# Editing a minibinder against a transglycosylase helix

The surface covered by this binder lay mostly along one helix near the C-terminal end of the target, a putative transglycosylase SLT domain protein. Lysine and arginine side chains lined the earlier turns of that helix, and the later turns presented a patch of methionine, leucine and phenylalanine. All the structures and binding outcomes described here came from computation, and none was measured.

Target sequence: MCICNFAFADCIADIAKQNDLNEMDLRAIVKVESNNNPKAIHRDRNGSVSYGLMQINSIHLAELRKKKIYAKDLFHACTNVRFGATLIRRNLDRYKTMDRAIAMYNPGDPRYVRKVKLARAQIRREQMLSDFVHERPLQLADN

Starting binder, 66 residues: DRPFRLFKRFVREALRRDGSPDDKEAFAVDVRFFKGYFARQGQREAARYADRQLRRVLRALEEAAA

In silico complex, binder last:
């Protein structure tokens, strides 16, 4: 039973560390945005398209192209989250609190922060249930 | 013993953070889940502890809404 329960290679912890972000916030955003589906795609009414785990919007493609990252690459899990985490980091630098940083990732949804916090709680609950059985040290990444 | 000890630590850490209403709502969802978990496992002391914590946070949410 004590095996890694993640379905794909887990780069989210490293990406969070690289951006000085809490890993659980990134995992919660990924769950809210795509339900952990790296192939998720959604088309908005304004003609833009959102791609992958963090639903990176096509308005960012000009910036990504300068780094030779194209729309098709946003369906690769770690590429997607690496860029999405920088967007969260930029919001945190600008708006100063994590609640505001999260809210501004999807400002059109007044319930977005609530959705992310409920997803974070669900992920934490699953980790605690695993810890009940496996007797490994509980790791608390929340600062 | 270990599940209850871990749950108590979770509760103490969550209460220390003095959360927003959204934080308290998420906490209430978790505590309600674990109350049911402990009850189904026959862990009556843990279930009663979880029930007390649930009642506290629900009262806090009700007062904030008033």
């Amino acid at each position: 039973m004590c095996i890694c329960n993640f379905a794909f290679a887990d780069c989210i912890a490293d990406i969070a560390k690289q951006n000085d972000l809490n890993e659980m916030d990134l995992r919660a955003i990924v769950k809210v945005e795509s339900n952990n589906n790296p192939k998720a795609i959604h088309r908005d009414r304004n003609g833009s398209v959102s791609y992958g785990l963090m639903q990176i919007n096509s308005i960012h493609l000009a910036e990504l192209r300068k780094k030779k990252i194209y729309a098709k690459d946003l369906f690769h899990a770690c590429t997607n989250v690496r860029f999405g985490a920088t967007l969260i980091r930029r919001n945190l630098d600008r708006y100063k609190t994590m609640d505001r940083a999260i809210a501004m990732y999807n400002p059109g949804d007044p319930r977005y922060v609530r959705k992310v916090k409920l997803a974070r709680a669900q992920i934490r609950r699953e980790q605690m249930l695993s810890d009940f059985v496996h007797e490994r040290p509980l790791q608390l990444a929340d600062n | 013993d270990r599940p209850f000890r871990l749950f108590k630590r979770f509760v103490r850490e969550a209460l220390r953070r003095d959360g927003s209403p959204d934080d308290k709502e998420a906490f209430a969802v978790d505590v309600r889940f674990f109350k049911g978990y402990f009850a189904r496992q026959g862990q009556r002391e843990a279930a009663r502890y979880a029930d007390r914590q649930l009642r506290r946070v629900l009262r806090a949410l009700e007062e904030a809404a008033a």

The binder's first helix met the target around Met128, Asp131 and Phe132. Its second helix ran from the target's Arg114 and Lys117, past Ala121 and Arg125, to Leu129 and Phe132. Each round made one edit to the binder and compared the result with the current lead, initially the starting design.

## The first helix and the connecting loop

Round 1 introduced p.Pro3His, which the calculation strongly disfavored. Pro3, near the start of the binder's first helix, had rested against the target's Phe132. With histidine, the model found no reliable placement for the binder. Proline offers a compact nonpolar ring and suits the first turn of a helix, and either property may have been missed.

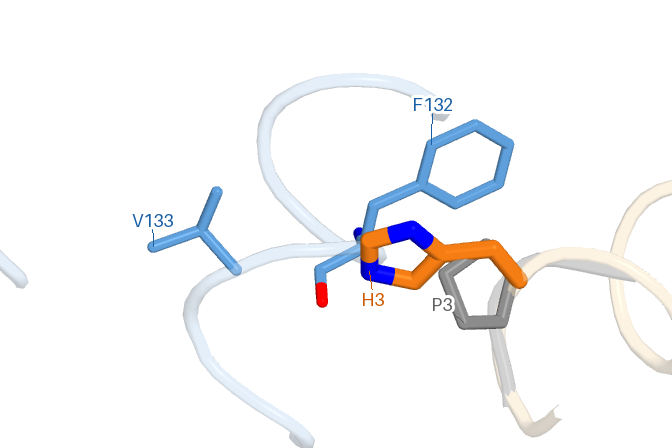
The p.Pro3His variant is laid onto the earlier pose near target Phe132 and Val133, with the old side chain gray, the new one orange and target residues blue. In every panel, a dashed line is a polar contact in that particular model; only those that persist from model to model count as bonds in the text.

In round 2, p.Ser20Lys ranked far lower. Ser20, in the loop between the binder's first two helices, had hydrogen-bonded to the target's Lys117, whereas lysine made no lasting contact. The binder's Asp23 also lost its packing on Lys117, and Asp30 its packing on target Ala121. A long, positive side chain was probably a poor substitute for a small hydroxyl beside another lysine.

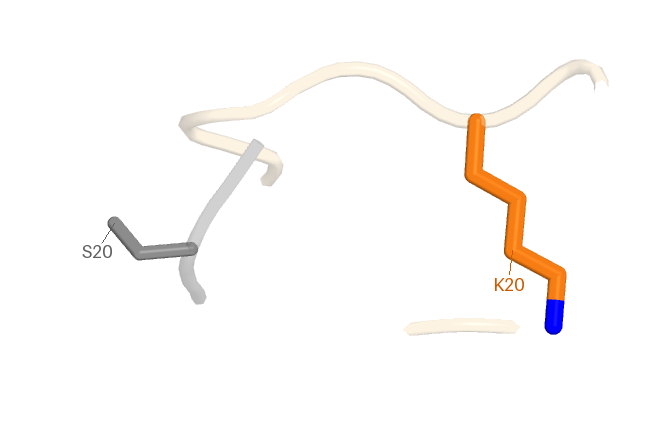
For p.Ser20Lys, the old binder is laid onto the new pose, with no target residue near enough to draw.

## Along the second helix

The model judged p.Val29Ala, in round 3, less likely to bind. The binder's Val29 had grazed target Leu118 and Arg125, and alanine grazed only Arg125. A new salt bridge from binder Asp30 to target Arg124 did not compensate. Even light nonpolar coverage at this edge may have been useful.

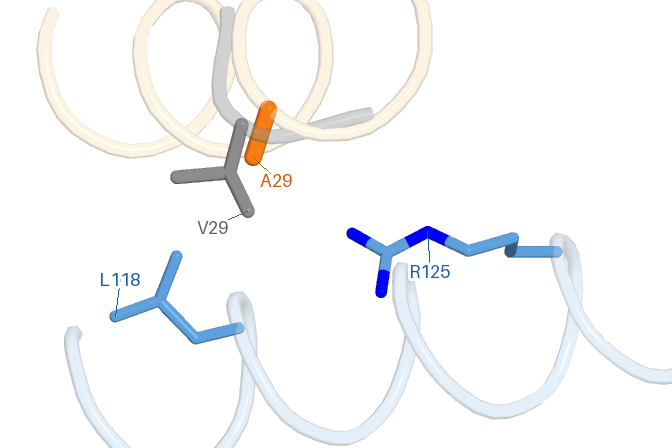
The p.Val29Ala edit is shown with target Leu118 and Arg125.

Round 4 tested p.Ala26Lys, and it ranked far below the current lead. The binder's Ala26 had lightly brushed the target's Lys117, Leu118 and Ala121, and the variant could not be placed with confidence. Lysine plausibly needed more room than this spot offered, and it brought positive charge to an already basic surface.

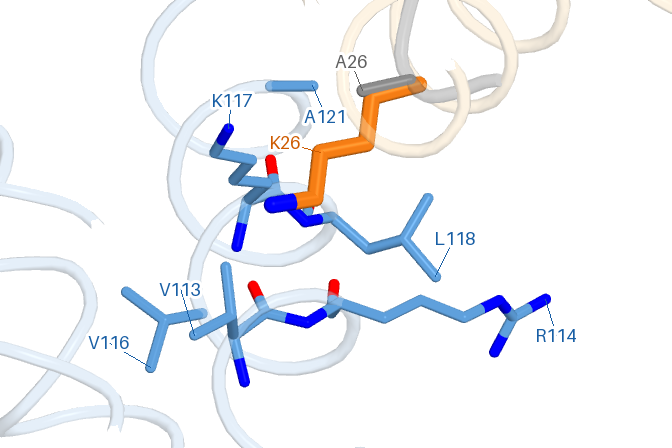
The p.Ala26Lys variant is laid onto the earlier pose, among target residues including Arg114, Lys117, Leu118 and Ala121.

With p.Tyr37Ile in round 5, the binder became much less likely to bind, by the model. Tyr37, late in its second helix, had lain against target Leu129 and Phe132. Isoleucine left no dependable pose, which suggested that a shorter, branched side chain could not replace the broad ring.

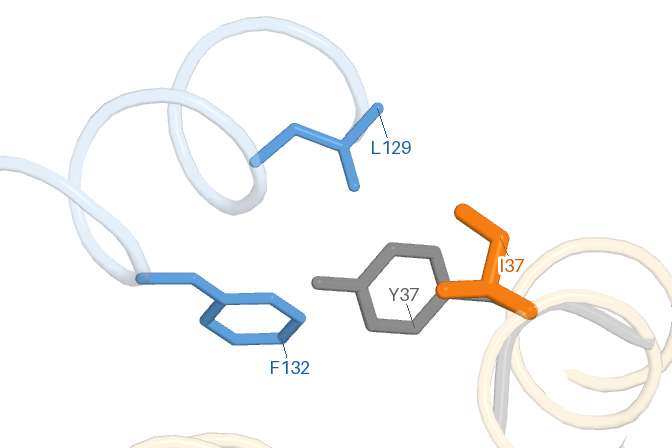
The p.Tyr37Ile variant is laid onto the earlier pose beside target Leu129 and Phe132.

Round 6 made p.Tyr37Met, which also ranked lower, though less severely. Methionine still reached the target's Phe132 but not Leu129, and the binder's neighboring Phe38 lost its own contact with Phe132. A long, flexible side chain apparently filled only part of tyrosine's role.

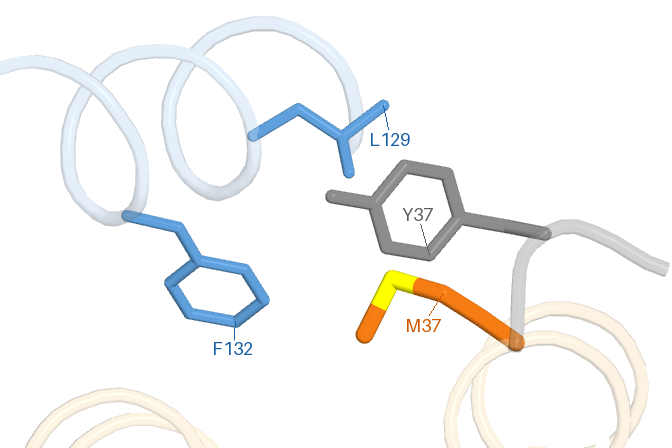
The p.Tyr37Met edit is shown with target Leu129 and Phe132.

## The rim and the nonpolar patch

The calculation was indifferent to p.Arg17Lys in round 7. Arg17, in the binder's first helix, had no persistent target contact. Lysine kept the positive charge and sat near the target's like-charged Arg120, while binder Val29 settled against target Leu118. These shifts brought no clear net benefit, and the edit was not kept.

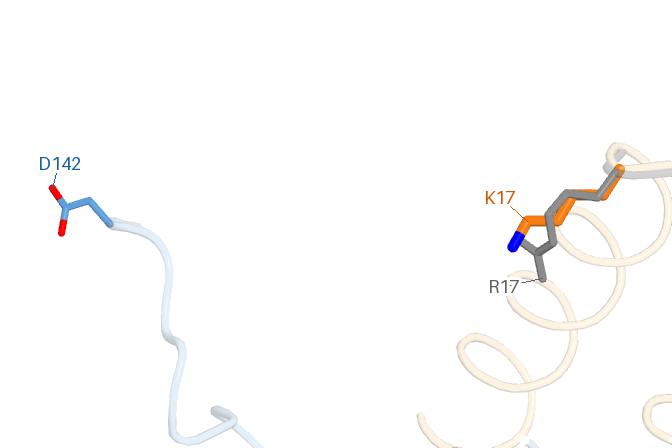
The p.Arg17Lys edit is shown with target Asp142.

Round 8 brought p.Phe33Leu and a steep fall in rank. In the binder's second helix, Phe33 had pressed against target Arg125 and Leu129, and with leucine the complex had no trustworthy pose. An aromatic face can lie along an arginine side chain while also covering a nonpolar neighbor, which the smaller leucine probably could not manage.

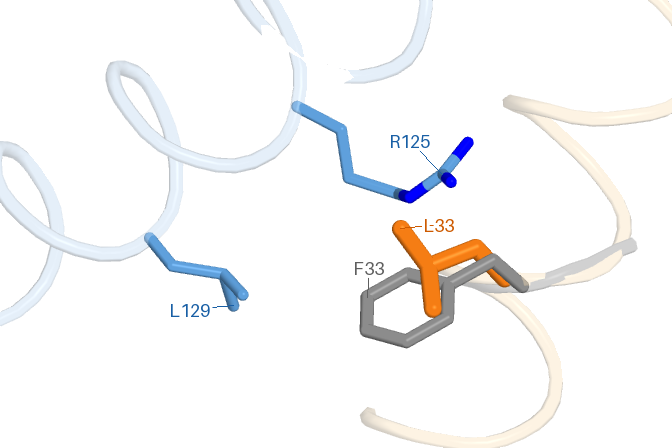
The p.Phe33Leu variant is laid onto the earlier pose next to target Arg125 and Leu129.

In round 9, p.Leu6Lys was disfavored by the calculation. Leu6, in the binder's first helix, had packed against target Asp131 and Phe132. Lysine kept only the Phe132 contact and formed no salt bridge with the aspartate. Despite that nearby acid, the site seemed to call for nonpolar packing.

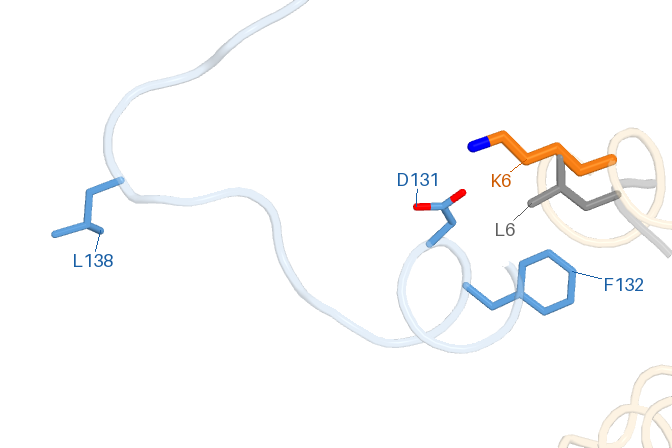
The p.Leu6Lys edit is shown with target Asp131, Phe132 and Leu138.

Round 10 tried p.Leu6Ile, which ranked higher and was carried forward as the current lead. Isoleucine touched the same target residues as leucine, Asp131 and Phe132, so the contacts alone did not explain the gain. Branching closer to the backbone may have given a better fit with the same nonpolar bulk.

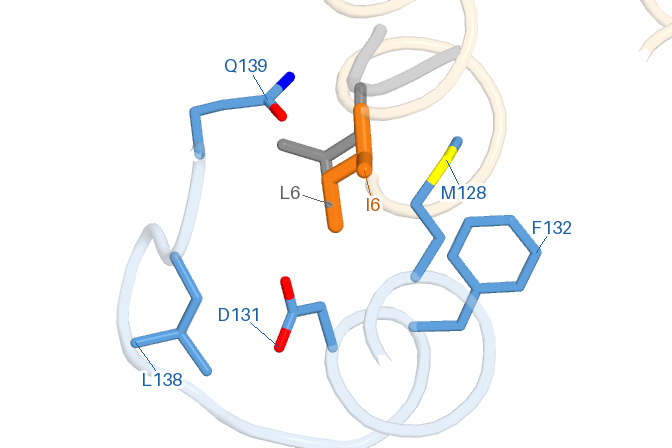
The p.Leu6Ile edit is shown with target Met128, Asp131, Phe132, Leu138 and Gln139.

The edit in round 11, p.Pro3Glu, was heavily disfavored. Glutamate still lay against the target's Phe132, so no lost contact accounted for the drop. Together with the histidine result, this suggested that the binder depended on proline's rigid, nonpolar ring in a way that polar side chains could not reproduce.

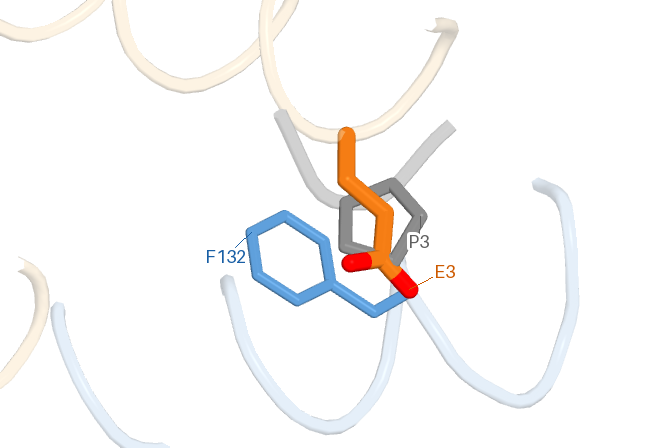
The p.Pro3Glu edit is shown with target Phe132.

Round 12 made p.Val57Thr, which ranked about level with the current lead and was not retained. Neither valine nor the similarly shaped threonine engaged the target from this spot in the binder's third helix. Binder Arg2 stopped packing on target Glu135, with no evident cost.

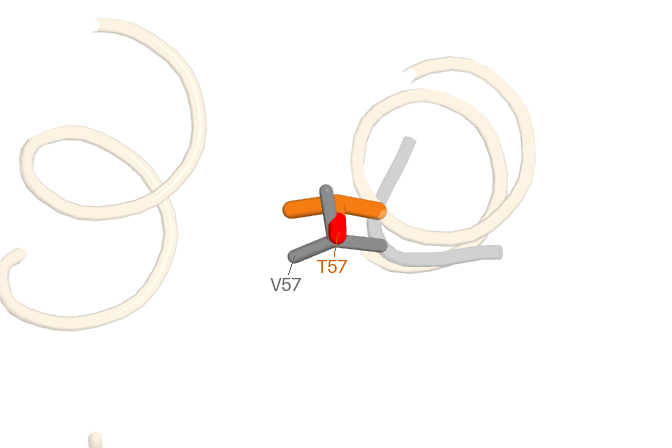
The p.Val57Thr edit is shown with no target residue close enough to draw.

By the model, p.Ile6His in round 13 made binding far less likely. Histidine kept isoleucine's contacts with target Asp131 and Phe132 and also lay against Met128. Touching more of the target was therefore not enough. As with lysine, a polar group probably suited this largely nonpolar site poorly.

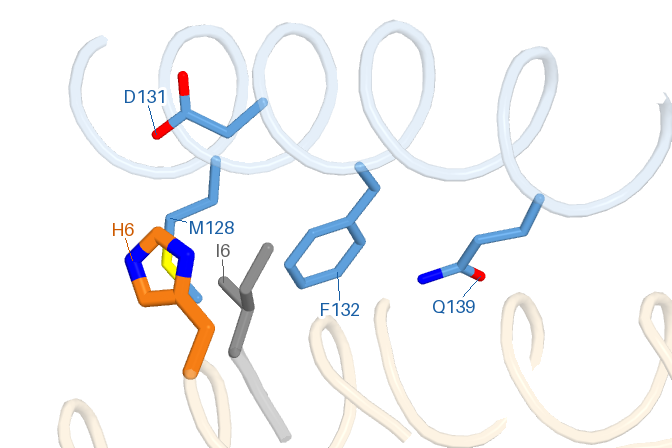
The p.Ile6His edit is shown with target Met128, Asp131, Phe132 and Gln139.

## Facing the target's basic residues

Round 14 tested p.Ser20Thr and left the ranking essentially unchanged, so serine stayed. Threonine preserved the hydrogen bond from the binder's loop to target Lys117. Both residues hold a hydroxyl close to the backbone, and the extra methyl group appeared to be tolerated.

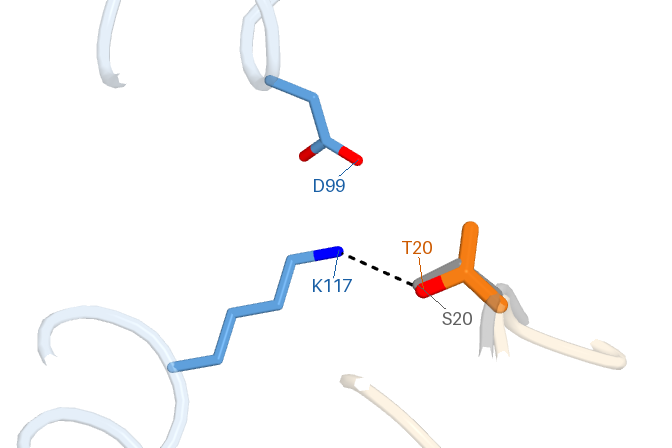
The p.Ser20Thr edit is shown with target Asp99 and Lys117.

In round 15, p.Ser20Tyr ranked lower. The hydrogen bond to target Lys117 disappeared, and tyrosine found no stable partner. Binder Asp23 no longer packed on Lys117, and binder Glu25 lost its salt bridge to target Arg114, although binder Asp30 gained one to target Arg124. Tyrosine's hydroxyl, at the end of a large ring, probably lay too far out to do serine's job.

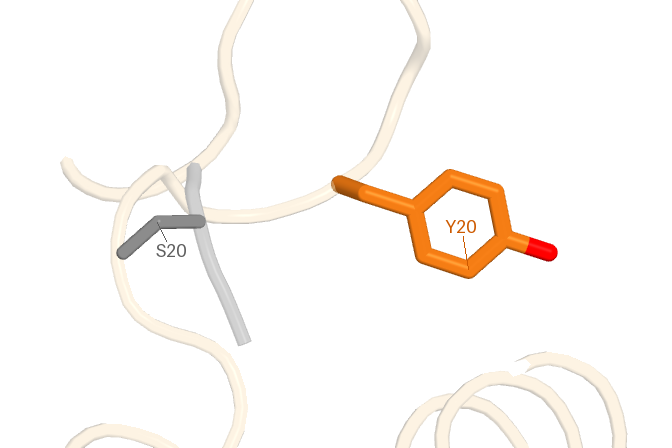
For p.Ser20Tyr, the old binder is laid onto the new pose, and no target residue is within drawing range.

Round 16 introduced p.Asp30Asn, which the calculation strongly favored, and it joined Ile6 in the current lead. Midway along the binder's second helix, Asp30 had packed on target Ala121 and formed a salt bridge with Arg125. Asparagine kept the packing, hydrogen-bonded to Arg125 and added a hydrogen bond to the backbone of Ala121. At the far end, binder Arg2 lost its packing on target Glu135.

The chemistry offered a likely reason. A charged aspartate can only accept hydrogen bonds, whereas asparagine's amide can also donate one to a backbone carbonyl. The neutral amide also costs less to withdraw from water. These advantages apparently outweighed the salt bridge.

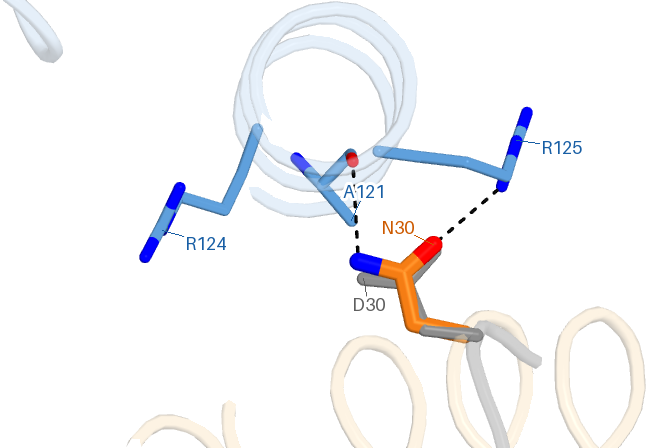
The p.Asp30Asn edit is shown with target Ala121, Arg124 and Arg125.

With p.Ala26Ile, round 17 produced a design that ranked much lower. In the current lead, Ala26 rested on target Lys117, and isoleucine packed on Ala121 as well. However, binder Ser20 lost its hydrogen bond to Lys117, and binder Asp22 traded its packing on target Arg114 for a salt bridge with Lys117. Since both a charged and a nonpolar replacement had fared badly here, bulk was the likely common problem.

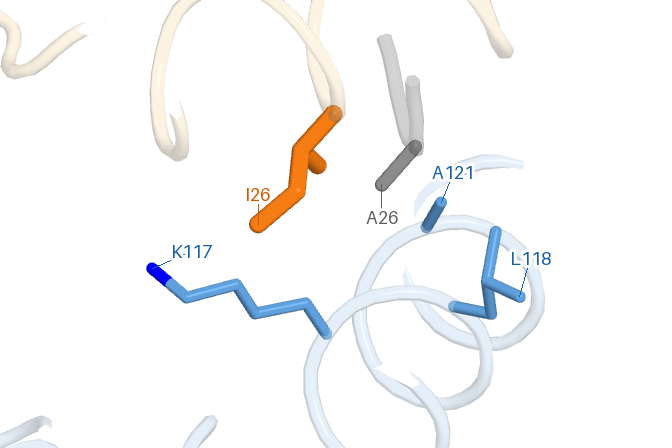
The p.Ala26Ile edit is shown with target Lys117, Leu118 and Ala121.

Round 18 made p.Asp23Asn, and the model rated it less likely to bind. Early in the binder's second helix, Asp23 had formed a salt bridge with target Lys117 while lying near the like-charged target Asp99. Asparagine removed that possible repulsion and kept the packing on Lys117, but the salt bridge became a hydrogen bond, and binder Ser20 lost its bond to the same lysine. Unlike at position 30, the negative charge here seemed worth keeping.

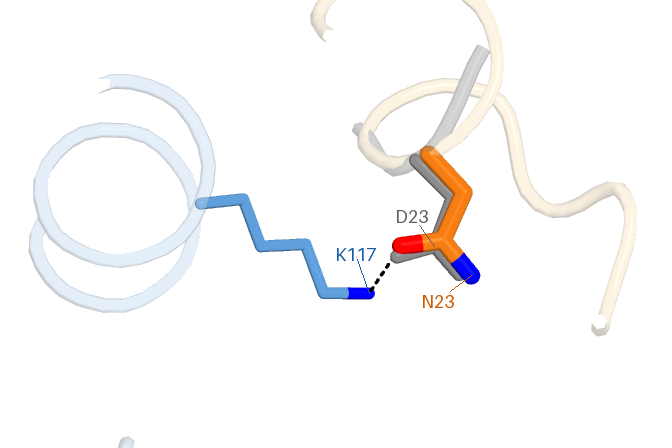
The p.Asp23Asn edit is shown with target Lys117.

## The whole interface

The best design carried p.Leu6Ile and p.Asp30Asn. It ranked far higher than the starting binder, and its interface was predicted with confidence.

Its sequence: DRPFRIFKRFVREALRRDGSPDDKEAFAVNVRFFKGYFARQGQREAARYADRQLRRVLRALEEAAA

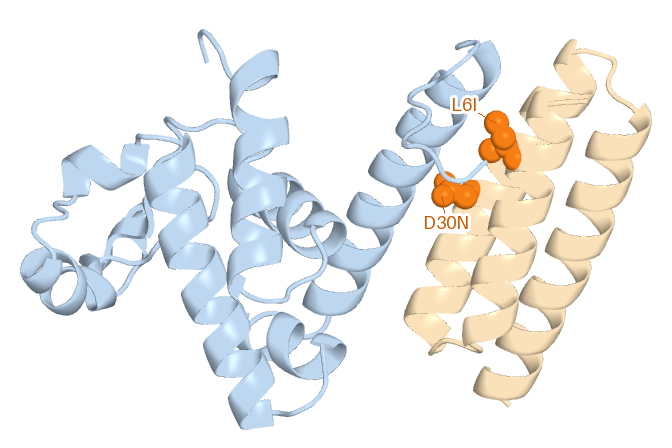
The whole final complex is shown with the target pale blue, the binder pale orange and the side chains that differ from the start as orange spheres.

At the target's Met128, Leu129 and Phe132, the predictions favored closely fitting nonpolar side chains. The binder supplied Pro3, Ile6, Phe7 and Phe10 from its first helix and Phe33, Phe34, Tyr37 and Phe38 from its second. Proline ranked best of the residues tried at position 3, isoleucine at 6, and the aromatic rings at 33 and 37. The other phenylalanines were never edited, so their importance rested on modelled contacts alone.

In the middle, around target Ala121 and Arg125, the predictions favored a neutral amide at binder position 30, able to bond with both backbone and side chain. They also preferred a small alanine at 26 and valine over alanine at 29. Toward target Lys117, they favored serine or threonine at binder position 20 and a negative charge at 23, with the unedited Asp22 and Glu25 meeting target Arg114.

The changes to avoid, by these predictions, were polar or charged side chains at binder positions 3 and 6, bulk at 20 and 26, loss of the rings at 33 and 37, and loss of the charge paired with the target's Lys117.